Editing an antibody Fv against a Bacteroidota DUF6922 domain-containing protein

The site on this DUF6922 domain-containing protein from Bacteroidota poses a problem of mixed chemistry. Its helices and loops set hydrophobic side chains beside amides and charges, so a binder must cover the greasy patches while compensating the polar groups for the water they lose. The binder here is an antibody Fv. None of these designs was made or assayed, and all structures and outcomes are computed.

Target sequence: MEKNKIWFIHRILEYGLLRDWVFILKKYGIDEIAQIAINLKDLDKKTISLISVLSGVPKENFLCYNTEASNQKHWNLKKVNE

Starting Fv: VH: DVQLQESGPSLVKPSQTLSLTCSVTGDSISSGFWSWIRKFPGNRLEYMGYVNYDGDTLYNPSLKSRISITRDTSKNQYYLDLNSVTTEDTATYYCANILNFYWGQGTLVTVSA VL: DIVLTQSPATLSVTPGNSVSLSCRASQSVSTNLHWYQQKSHESPRLLIKFSKKSASGIPSRFSGSGSGTDFTLSINSVETEDFGMYFCQQSFGRLYTFGGGTKLEIK

Structure prediction before any mutation:
Amino acid sequence: MEKNKIWFIHRILEYGLLRDWVFILKKYGIDEIAQIAINLKDLDKKTISLISVLSGVPKENFLCYNTEASNQKHWNLKKVNE
Amino acid sequence: DVQLQESGPSLVKPSQTLSLTCSVTGDSISSGFWSWIRKFPGNRLEYMGYVNYDGDTLYNPSLKSRISITRDTSKNQYYLDLNSVTTEDTATYYCANILNFYWGQGTLVTVSA
Amino acid sequence: DIVLTQSPATLSVTPGNSVSLSCRASQSVSTNLHWYQQKSHESPRLLIKFSKKSASGIPSRFSGSGSGTDFTLSINSVETEDFGMYFCQQSFGRLYTFGGGTKLEIK
């Protein structure tokens, strides 16, 4: 569904099972998924980390990471990982 | 299926605000990322920024103090406002959904006294 | 910013010959590099996405290769309709940048 590609990938990155992830990785490739993902606002840390590792895109390039970095400033006393 | 069409004045005076409209058909601007791109004389292309599915924006830092990208989802339109223009802002302006590789026709805006 | 340097700036070719256009990135962009053709008074036309994937309806004489920092657009047996400007564009970061272009002209 090319018309709704961004919406579809976004839904799978938010809510998808492992098989859904395998599907979009095979269909689009990690580079196209990463290009979309860095612009999405509501990805969790694990999703950002996974895409970053698979694509080579630094976490700092993700919009959501910048939001998390701002929140991290308020959490100076805690470790980055949970 | 997806068409983007720019509209607005072709001539703007220095120090004024350049204002353009992009009318979108065949897709909803409530989903995806909706961009402005300009091409200067001499063929240099510059990405200006986007408005996204939630109305959030990203702007090229070189334009951040002057640029505003907004939208009206009820009209399926999004807009460019570029403040305090100079002759160096003379360019062809494109609206685009660049992540899906759709481009409008482009509109030439000349900034001249 | 990721700077894309295209070379040559102008490429003169006799129709029927093959050419290669270069785009070099200032840092790795993986395969997030796209090629456009733009003729006078037209919008950019996508030729190749993600380094080597042909866009819909693009003649097979257009092909792309490369990853990381060095990318090539190849045109086998140039036709008269191929003359115009060619741009590369990266989407590795959120701030997209374009190369300065290569003008393909008749020799």

Residues are numbered sequentially along each chain, not by an antibody scheme. In the starting model, heavy-chain F33 and L99 lie against target I6, while heavy-chain D54 and D56 pair with target K41. Light-chain F50 covers target D31, E32 and Q35, light-chain F92 meets target P58, and light-chain R94 reaches across target I38, N39 and L63. Each variant is built on and compared with the current lead, initially this Fv.

1. Would heavy-chain Y53W + heavy-chain D56Y + light-chain G93F disrupt binding to the target? Result: Yes, predicted binding weakens, and the starting Fv remains the current lead. In CDR-H2, W53 still touches target H10 but lacks the tyrosine's contact with target L40 and its hydrogen bond to the target K41 backbone. Heavy-chain Y56 merely rests against that lysine, where aspartate forms a salt bridge. Light-chain F93 adds packing on target N61, apparently too little to offset these losses.

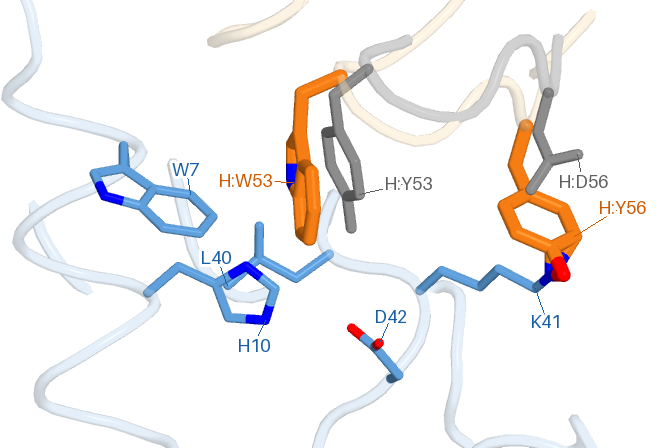
Heavy-chain Y53W + D56Y near target H10, L40 and K41, with old side chains gray, new ones orange and target residues blue. Dashes in these pictures mark polar contacts in a single prediction; some don't hold up in repeat predictions, and the text doesn't count them.

2. True or false: heavy-chain L99F + light-chain T31S + light-chain S51A strengthens binding to the target. Result: True, predicted binding improves, and all three edits carry forward. In CDR-H3, F99 keeps leucine's contacts with target I6 and Q35 and extends to I36 and N39. Light-chain S31 gives up threonine's hydrogen bond to target D31, and light-chain position 51 has no lasting contact either way. Among other shifts, heavy-chain G26 and D27 engage target K3, while light-chain H34 and F50 release target Q35. The ring's wider coverage is a plausible cause, though no edit is isolated.

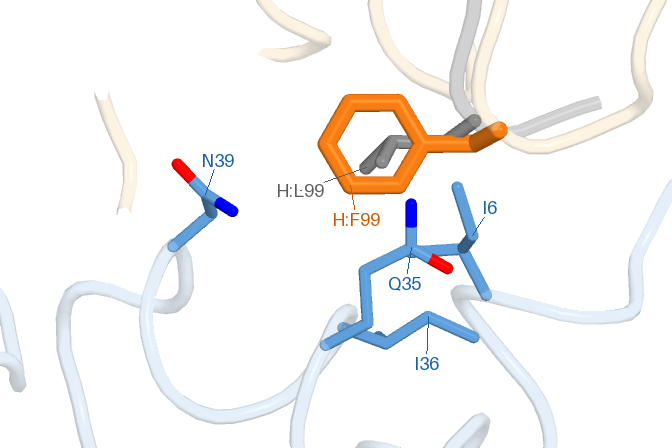
Heavy-chain L99F among target I6, Q35, I36 and N39.

3. Pick the right word for binding after heavy-chain G26E + heavy-chain Y50L + light-chain F92H: stronger or weaker? Result: Far weaker in the prediction, so the edits are dropped. In the current lead, the heavy-chain G26 backbone hydrogen-bonds to target K3, heavy-chain Y50 bonds to target N39, and light-chain F92 covers target G56, V57 and P58. Leucine lacks tyrosine's hydroxyl and histidine is more polar than phenylalanine, but the variant cannot be placed reliably, so these explanations are tentative.

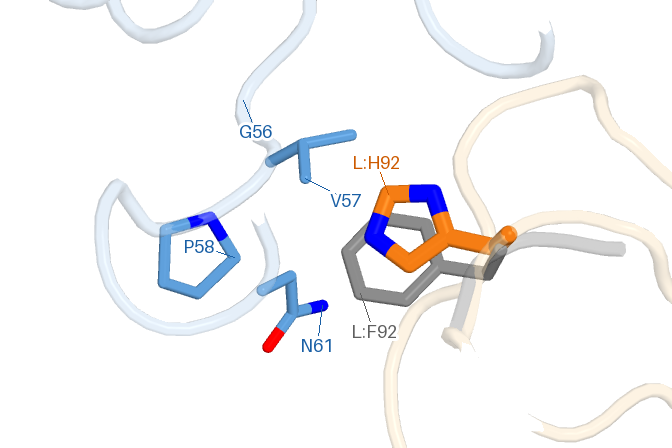
Light-chain F92H, laid onto the earlier design's pose, beside target G56, V57 and P58.

4. Does heavy-chain F99H + light-chain S30Q + light-chain F92M hurt or help binding? Result: It hurts predicted binding, and the current lead stays. Heavy-chain H99 hydrogen-bonds to target N39 but no longer reaches target I6 or I36. Light-chain Q30 bonds to the target G56 backbone instead of target D31. Light-chain M92 keeps target V57 and gains a backbone bond to target N61, but loses G56 and P58. The new polar contacts seem not to repay the lost hydrophobic packing.

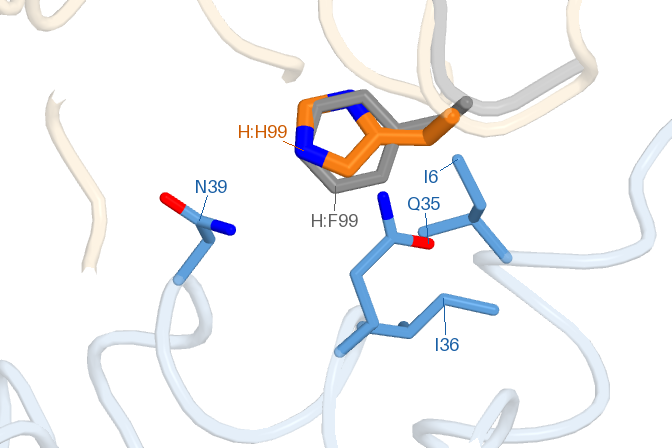
Heavy-chain F99H with target I6, Q35, I36 and N39.

5. Is heavy-chain D56S harmful or helpful to the complex? Result: Harmful, as modelled, so aspartate stays. Serine at this CDR-H2 position only grazes target K41, and the salt bridge disappears. Heavy-chain D54 also stops packing against that lysine, and light-chain F92 loses target G56. Because the edit stands alone, it suggests that a negative charge here is valuable.

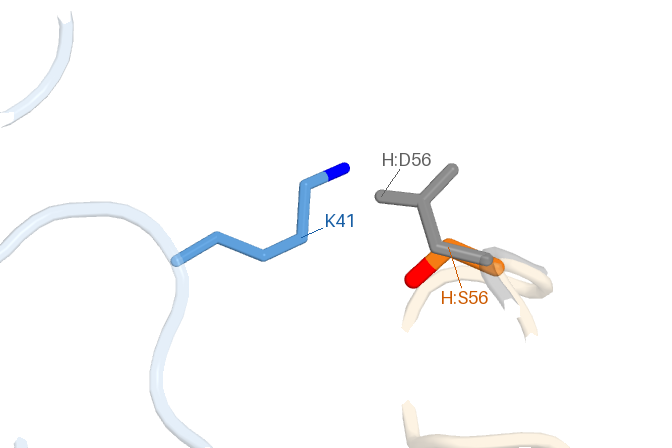
Heavy-chain D56S beside target K41.

6. Is the heavy-chain F33Q + heavy-chain D56Q + light-chain N32K variant predicted to be the better binder? Result: No, it is predicted to be far worse and is discarded. The edits remove the CDR-H1 ring lying on target I6 and N39, neutralize a partner of target K41, and put lysine where asparagine touches target D31. Lysine beside an aspartate looks attractive, but no trustworthy bound arrangement emerges to show whether they pair.

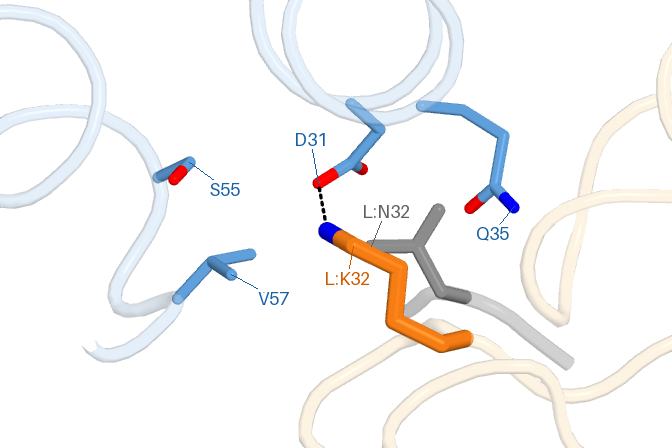
Light-chain N32K near target D31, Q35, S55 and V57.

7. Would heavy-chain D27Q + heavy-chain F99Y + light-chain N32R disrupt binding? Result: Yes, severe disruption is predicted, and nothing carries forward. In the current lead, heavy-chain D27 touches target K3, heavy-chain F99 nestles among target I6, Q35, I36 and N39, and light-chain N32 meets target D31. An added hydroxyl or a bulky arginine might crowd the interface, but the modelled complex is too uncertain to assign blame.

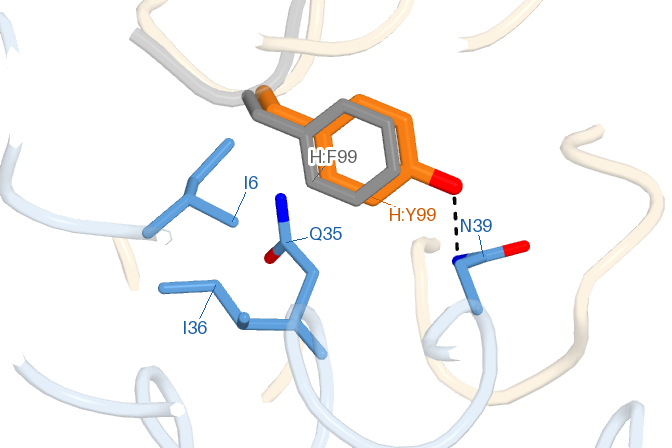
Heavy-chain F99Y with target I6, Q35, I36 and N39.

8. True or false: heavy-chain F33M + light-chain F50L + light-chain F92T strengthens binding. Result: False; computed binding gets much weaker, and the current lead stands. The replaced rings cover separate patches: heavy-chain F33 at target I6 and N39, light-chain F50 at target D31 and E32, and light-chain F92 at target G56 through P58. The variant's own contacts cannot be read with confidence, but losing so much flat packing surface probably matters.

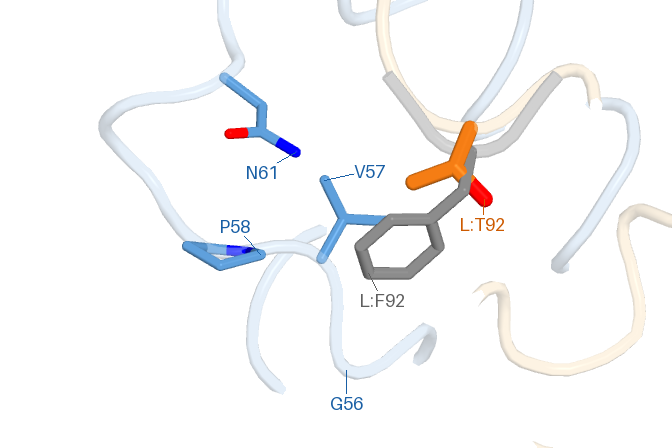
Light-chain F92T, laid onto the earlier design's pose, near target G56, V57 and P58.

9. Pick the right word for the light-chain R94P variant's binding: stronger or weaker? Result: Weaker by prediction, so arginine stays. From CDR-L3, R94 stretches along target I38, N39 and L63 and hydrogen-bonds to the target N61 backbone. Proline retains only the I38 contact, and heavy-chain G26 and D27 also let go of target K3. Arginine's reach likely suits this spot, though proline may also constrain the loop unfavorably.

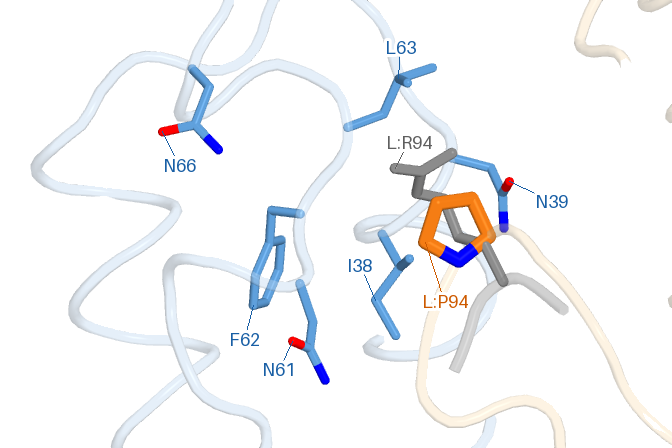
Light-chain R94P beside target I38, N39, N61 and L63.

10. Does heavy-chain S31Y + light-chain N32R + light-chain S91D hurt or help binding? Result: It hurts predicted binding greatly and is rejected. Heavy-chain Y31 lies against target K3 and N4, where serine hardly reaches K3. Light-chain R32 exchanges packing on target D31 for a bond to its backbone and contact with target Q35. Light-chain D91 keeps serine's hydrogen bond to Q35 but loses the packing. Elsewhere, heavy-chain G26 and D27 leave target K3, and light-chain S30 leaves target D31. These trades do not explain so large a drop; burying new charges may contribute.

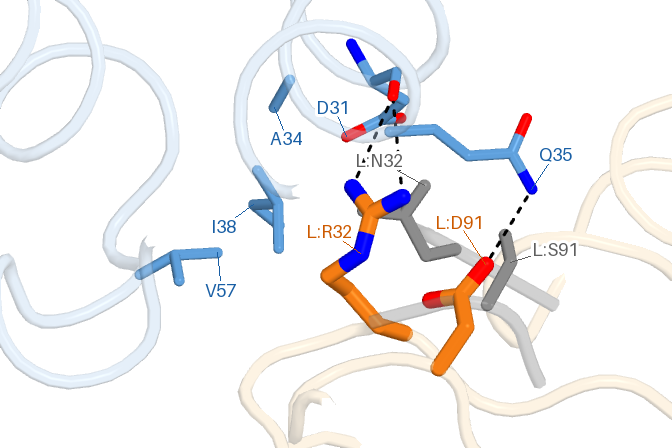
Light-chain N32R + S91D near target D31, A34, Q35 and I38.

11. Is light-chain N32Q harmful or helpful to the complex? Result: Helpful in the prediction, and this variant becomes the current lead. Asparagine in CDR-L1 simply touches target D31, whereas glutamine, one methylene longer, bonds to its backbone and packs against target Q35. Light-chain F50 regains Q35, light-chain S30 switches from target D31 to the target S55 backbone, and the light-chain F92 backbone bonds to target N61, although some contact with target K3 and G56 fades. Arginine makes the same direct contacts in variant 10, so reach without charge may be the advantage, but that variant's other edits cloud the comparison.

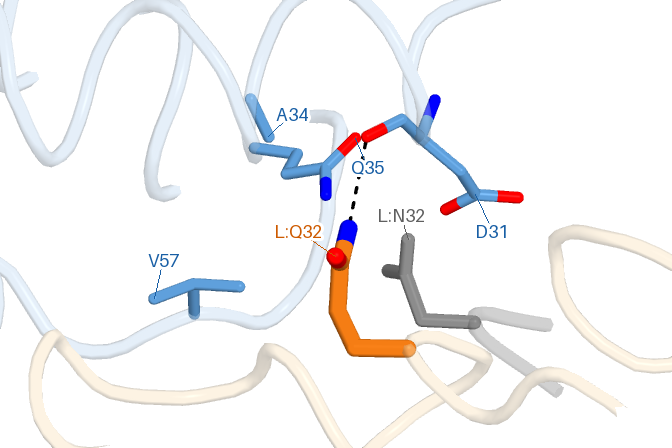
Light-chain N32Q with target D31, A34, Q35 and V57.

12. Is the heavy-chain F33H + heavy-chain F101L + light-chain F50L variant predicted to be the better binder? Result: No, it is predicted to be much worse, leaving the current lead in place. Before editing, heavy-chain F33 covers target I6, N39 and L40, light-chain F50 covers target D31, E32 and Q35, and heavy-chain F101 only brushes Q35. Losing the closely engaged rings is the likelier cause, but there is no dependable pose to confirm it.

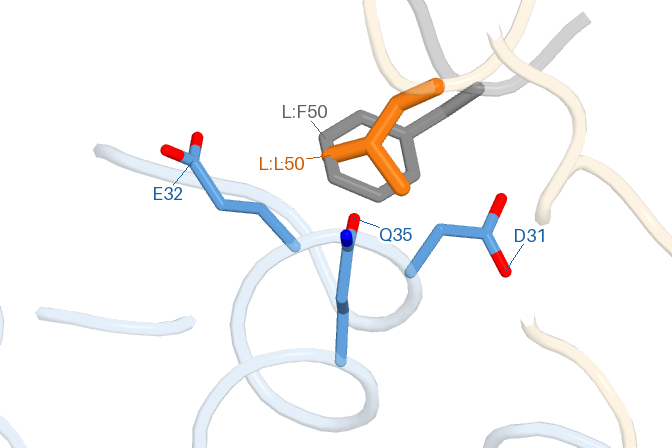
Light-chain F50L beside target D31, E32 and Q35.

13. Would light-chain S91Q disrupt binding? Result: Yes, modelled binding weakens, and serine is retained. Serine in CDR-L3 sits against target Q35; glutamine keeps that contact and adds a hydrogen bond. The contacts therefore do not explain the loss. Together with the aspartate in variant 10, this suggests that the position prefers a small side chain.

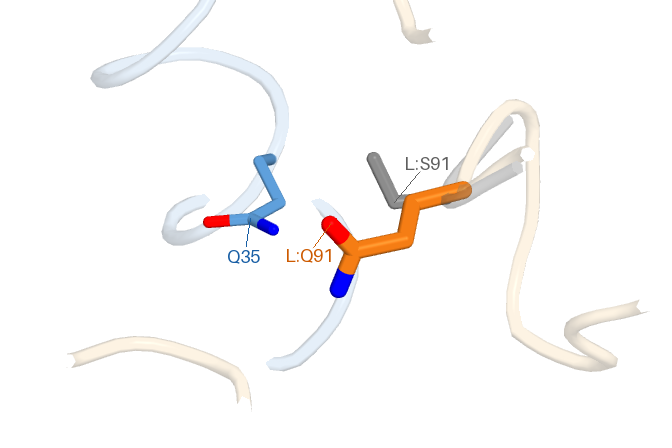
Light-chain S91Q next to target Q35.

14. True or false: heavy-chain F33R + heavy-chain D56S + light-chain F92G strengthens binding. Result: False; binding is expected to weaken, and the edits are set aside. Heavy-chain R33 keeps target I6 and bonds to the target I36 backbone, but loses N39 and L40. Heavy-chain S56 abandons target K41, and light-chain G92 keeps its backbone bond to target N61 while uncovering V57 and P58. The Fv shifts, gaining contacts such as heavy-chain Y53 on target I6 but losing others, including the heavy-chain Y50 bond to target N39. The rearrangement apparently fails to replace the missing rings and charge pairing.

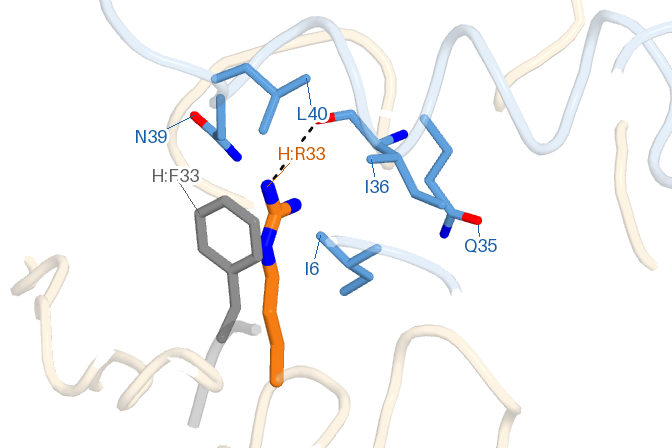
Heavy-chain F33R among target I6, I36, N39 and L40.

15. Pick the right word for binding after heavy-chain D54M + I98L + F101Y: stronger or weaker? Result: Stronger, as predicted, and these edits join the current lead. Heavy-chain M54 forfeits a salt bridge to target K41 and makes no persistent contact, while heavy-chain positions 98 and 101 only skim target Q35 before and after. Elsewhere, heavy-chain G26 and S31 gain hydrogen bonds to target K3, heavy-chain Y53 bonds to target H10, and light-chain R94 loses its bond to target N61. The edited residues' contacts do not account for the gain, which may reflect subtle repositioning of the loops.

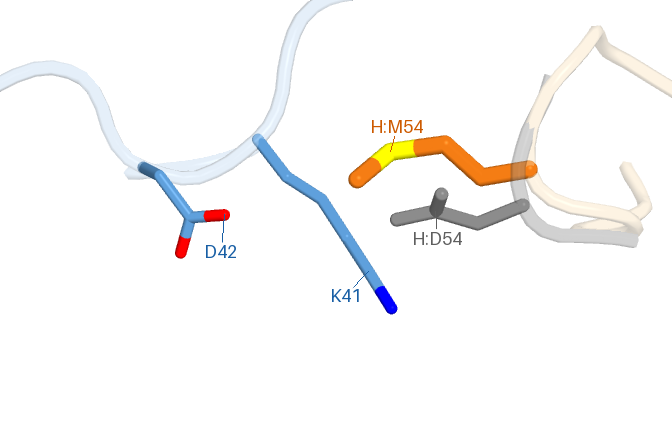
Heavy-chain D54M near target K41 and D42.

Variant 15 is the best design overall and is predicted to bind far better than the starting Fv, with a confidently modelled interface. It carries heavy-chain D54M + I98L + L99F + F101Y and light-chain T31S + N32Q + S51A.

Final Fv: VH: DVQLQESGPSLVKPSQTLSLTCSVTGDSISSGFWSWIRKFPGNRLEYMGYVNYMGDTLYNPSLKSRISITRDTSKNQYYLDLNSVTTEDTATYYCANLFNYYWGQGTLVTVSA VL: DIVLTQSPATLSVTPGNSVSLSCRASQSVSSQLHWYQQKSHESPRLLIKFAKKSASGIPSRFSGSGSGTDFTLSINSVETEDFGMYFCQQSFGRLYTFGGGTKLEIK

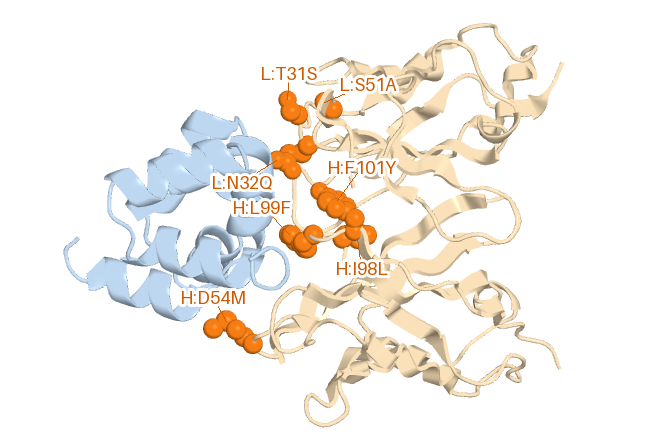
The whole final complex, with the target pale blue, the binder pale orange and side chains that differ from the start as orange spheres.

Against this target, the predictions favor aromatic packing supported by well-placed polar groups. They favor phenylalanine at heavy-chain 33 and 99 around target I6 and N39, at light-chain 50 over target D31, E32 and Q35, and at light-chain 92 on target V57 and P58, although this evidence comes from combined edits. Heavy-chain Y50 and Y53, likewise changed only in combinations, supply hydrogen bonds to target N39 and H10.

Single edits give firmer guidance. The predictions favor aspartate at heavy-chain 56 for target K41, glutamine at light-chain 32 for the target D31 backbone, a small serine at light-chain 91 beside target Q35, and a long arginine at light-chain 94 across target I38, N39 and L63. The charge at heavy-chain 54 appears dispensable. The predictions disfavor variants that replace the interface phenylalanines, enlarge light-chain 91 or carry a positive charge at light-chain 32, even when a new hydrogen bond forms.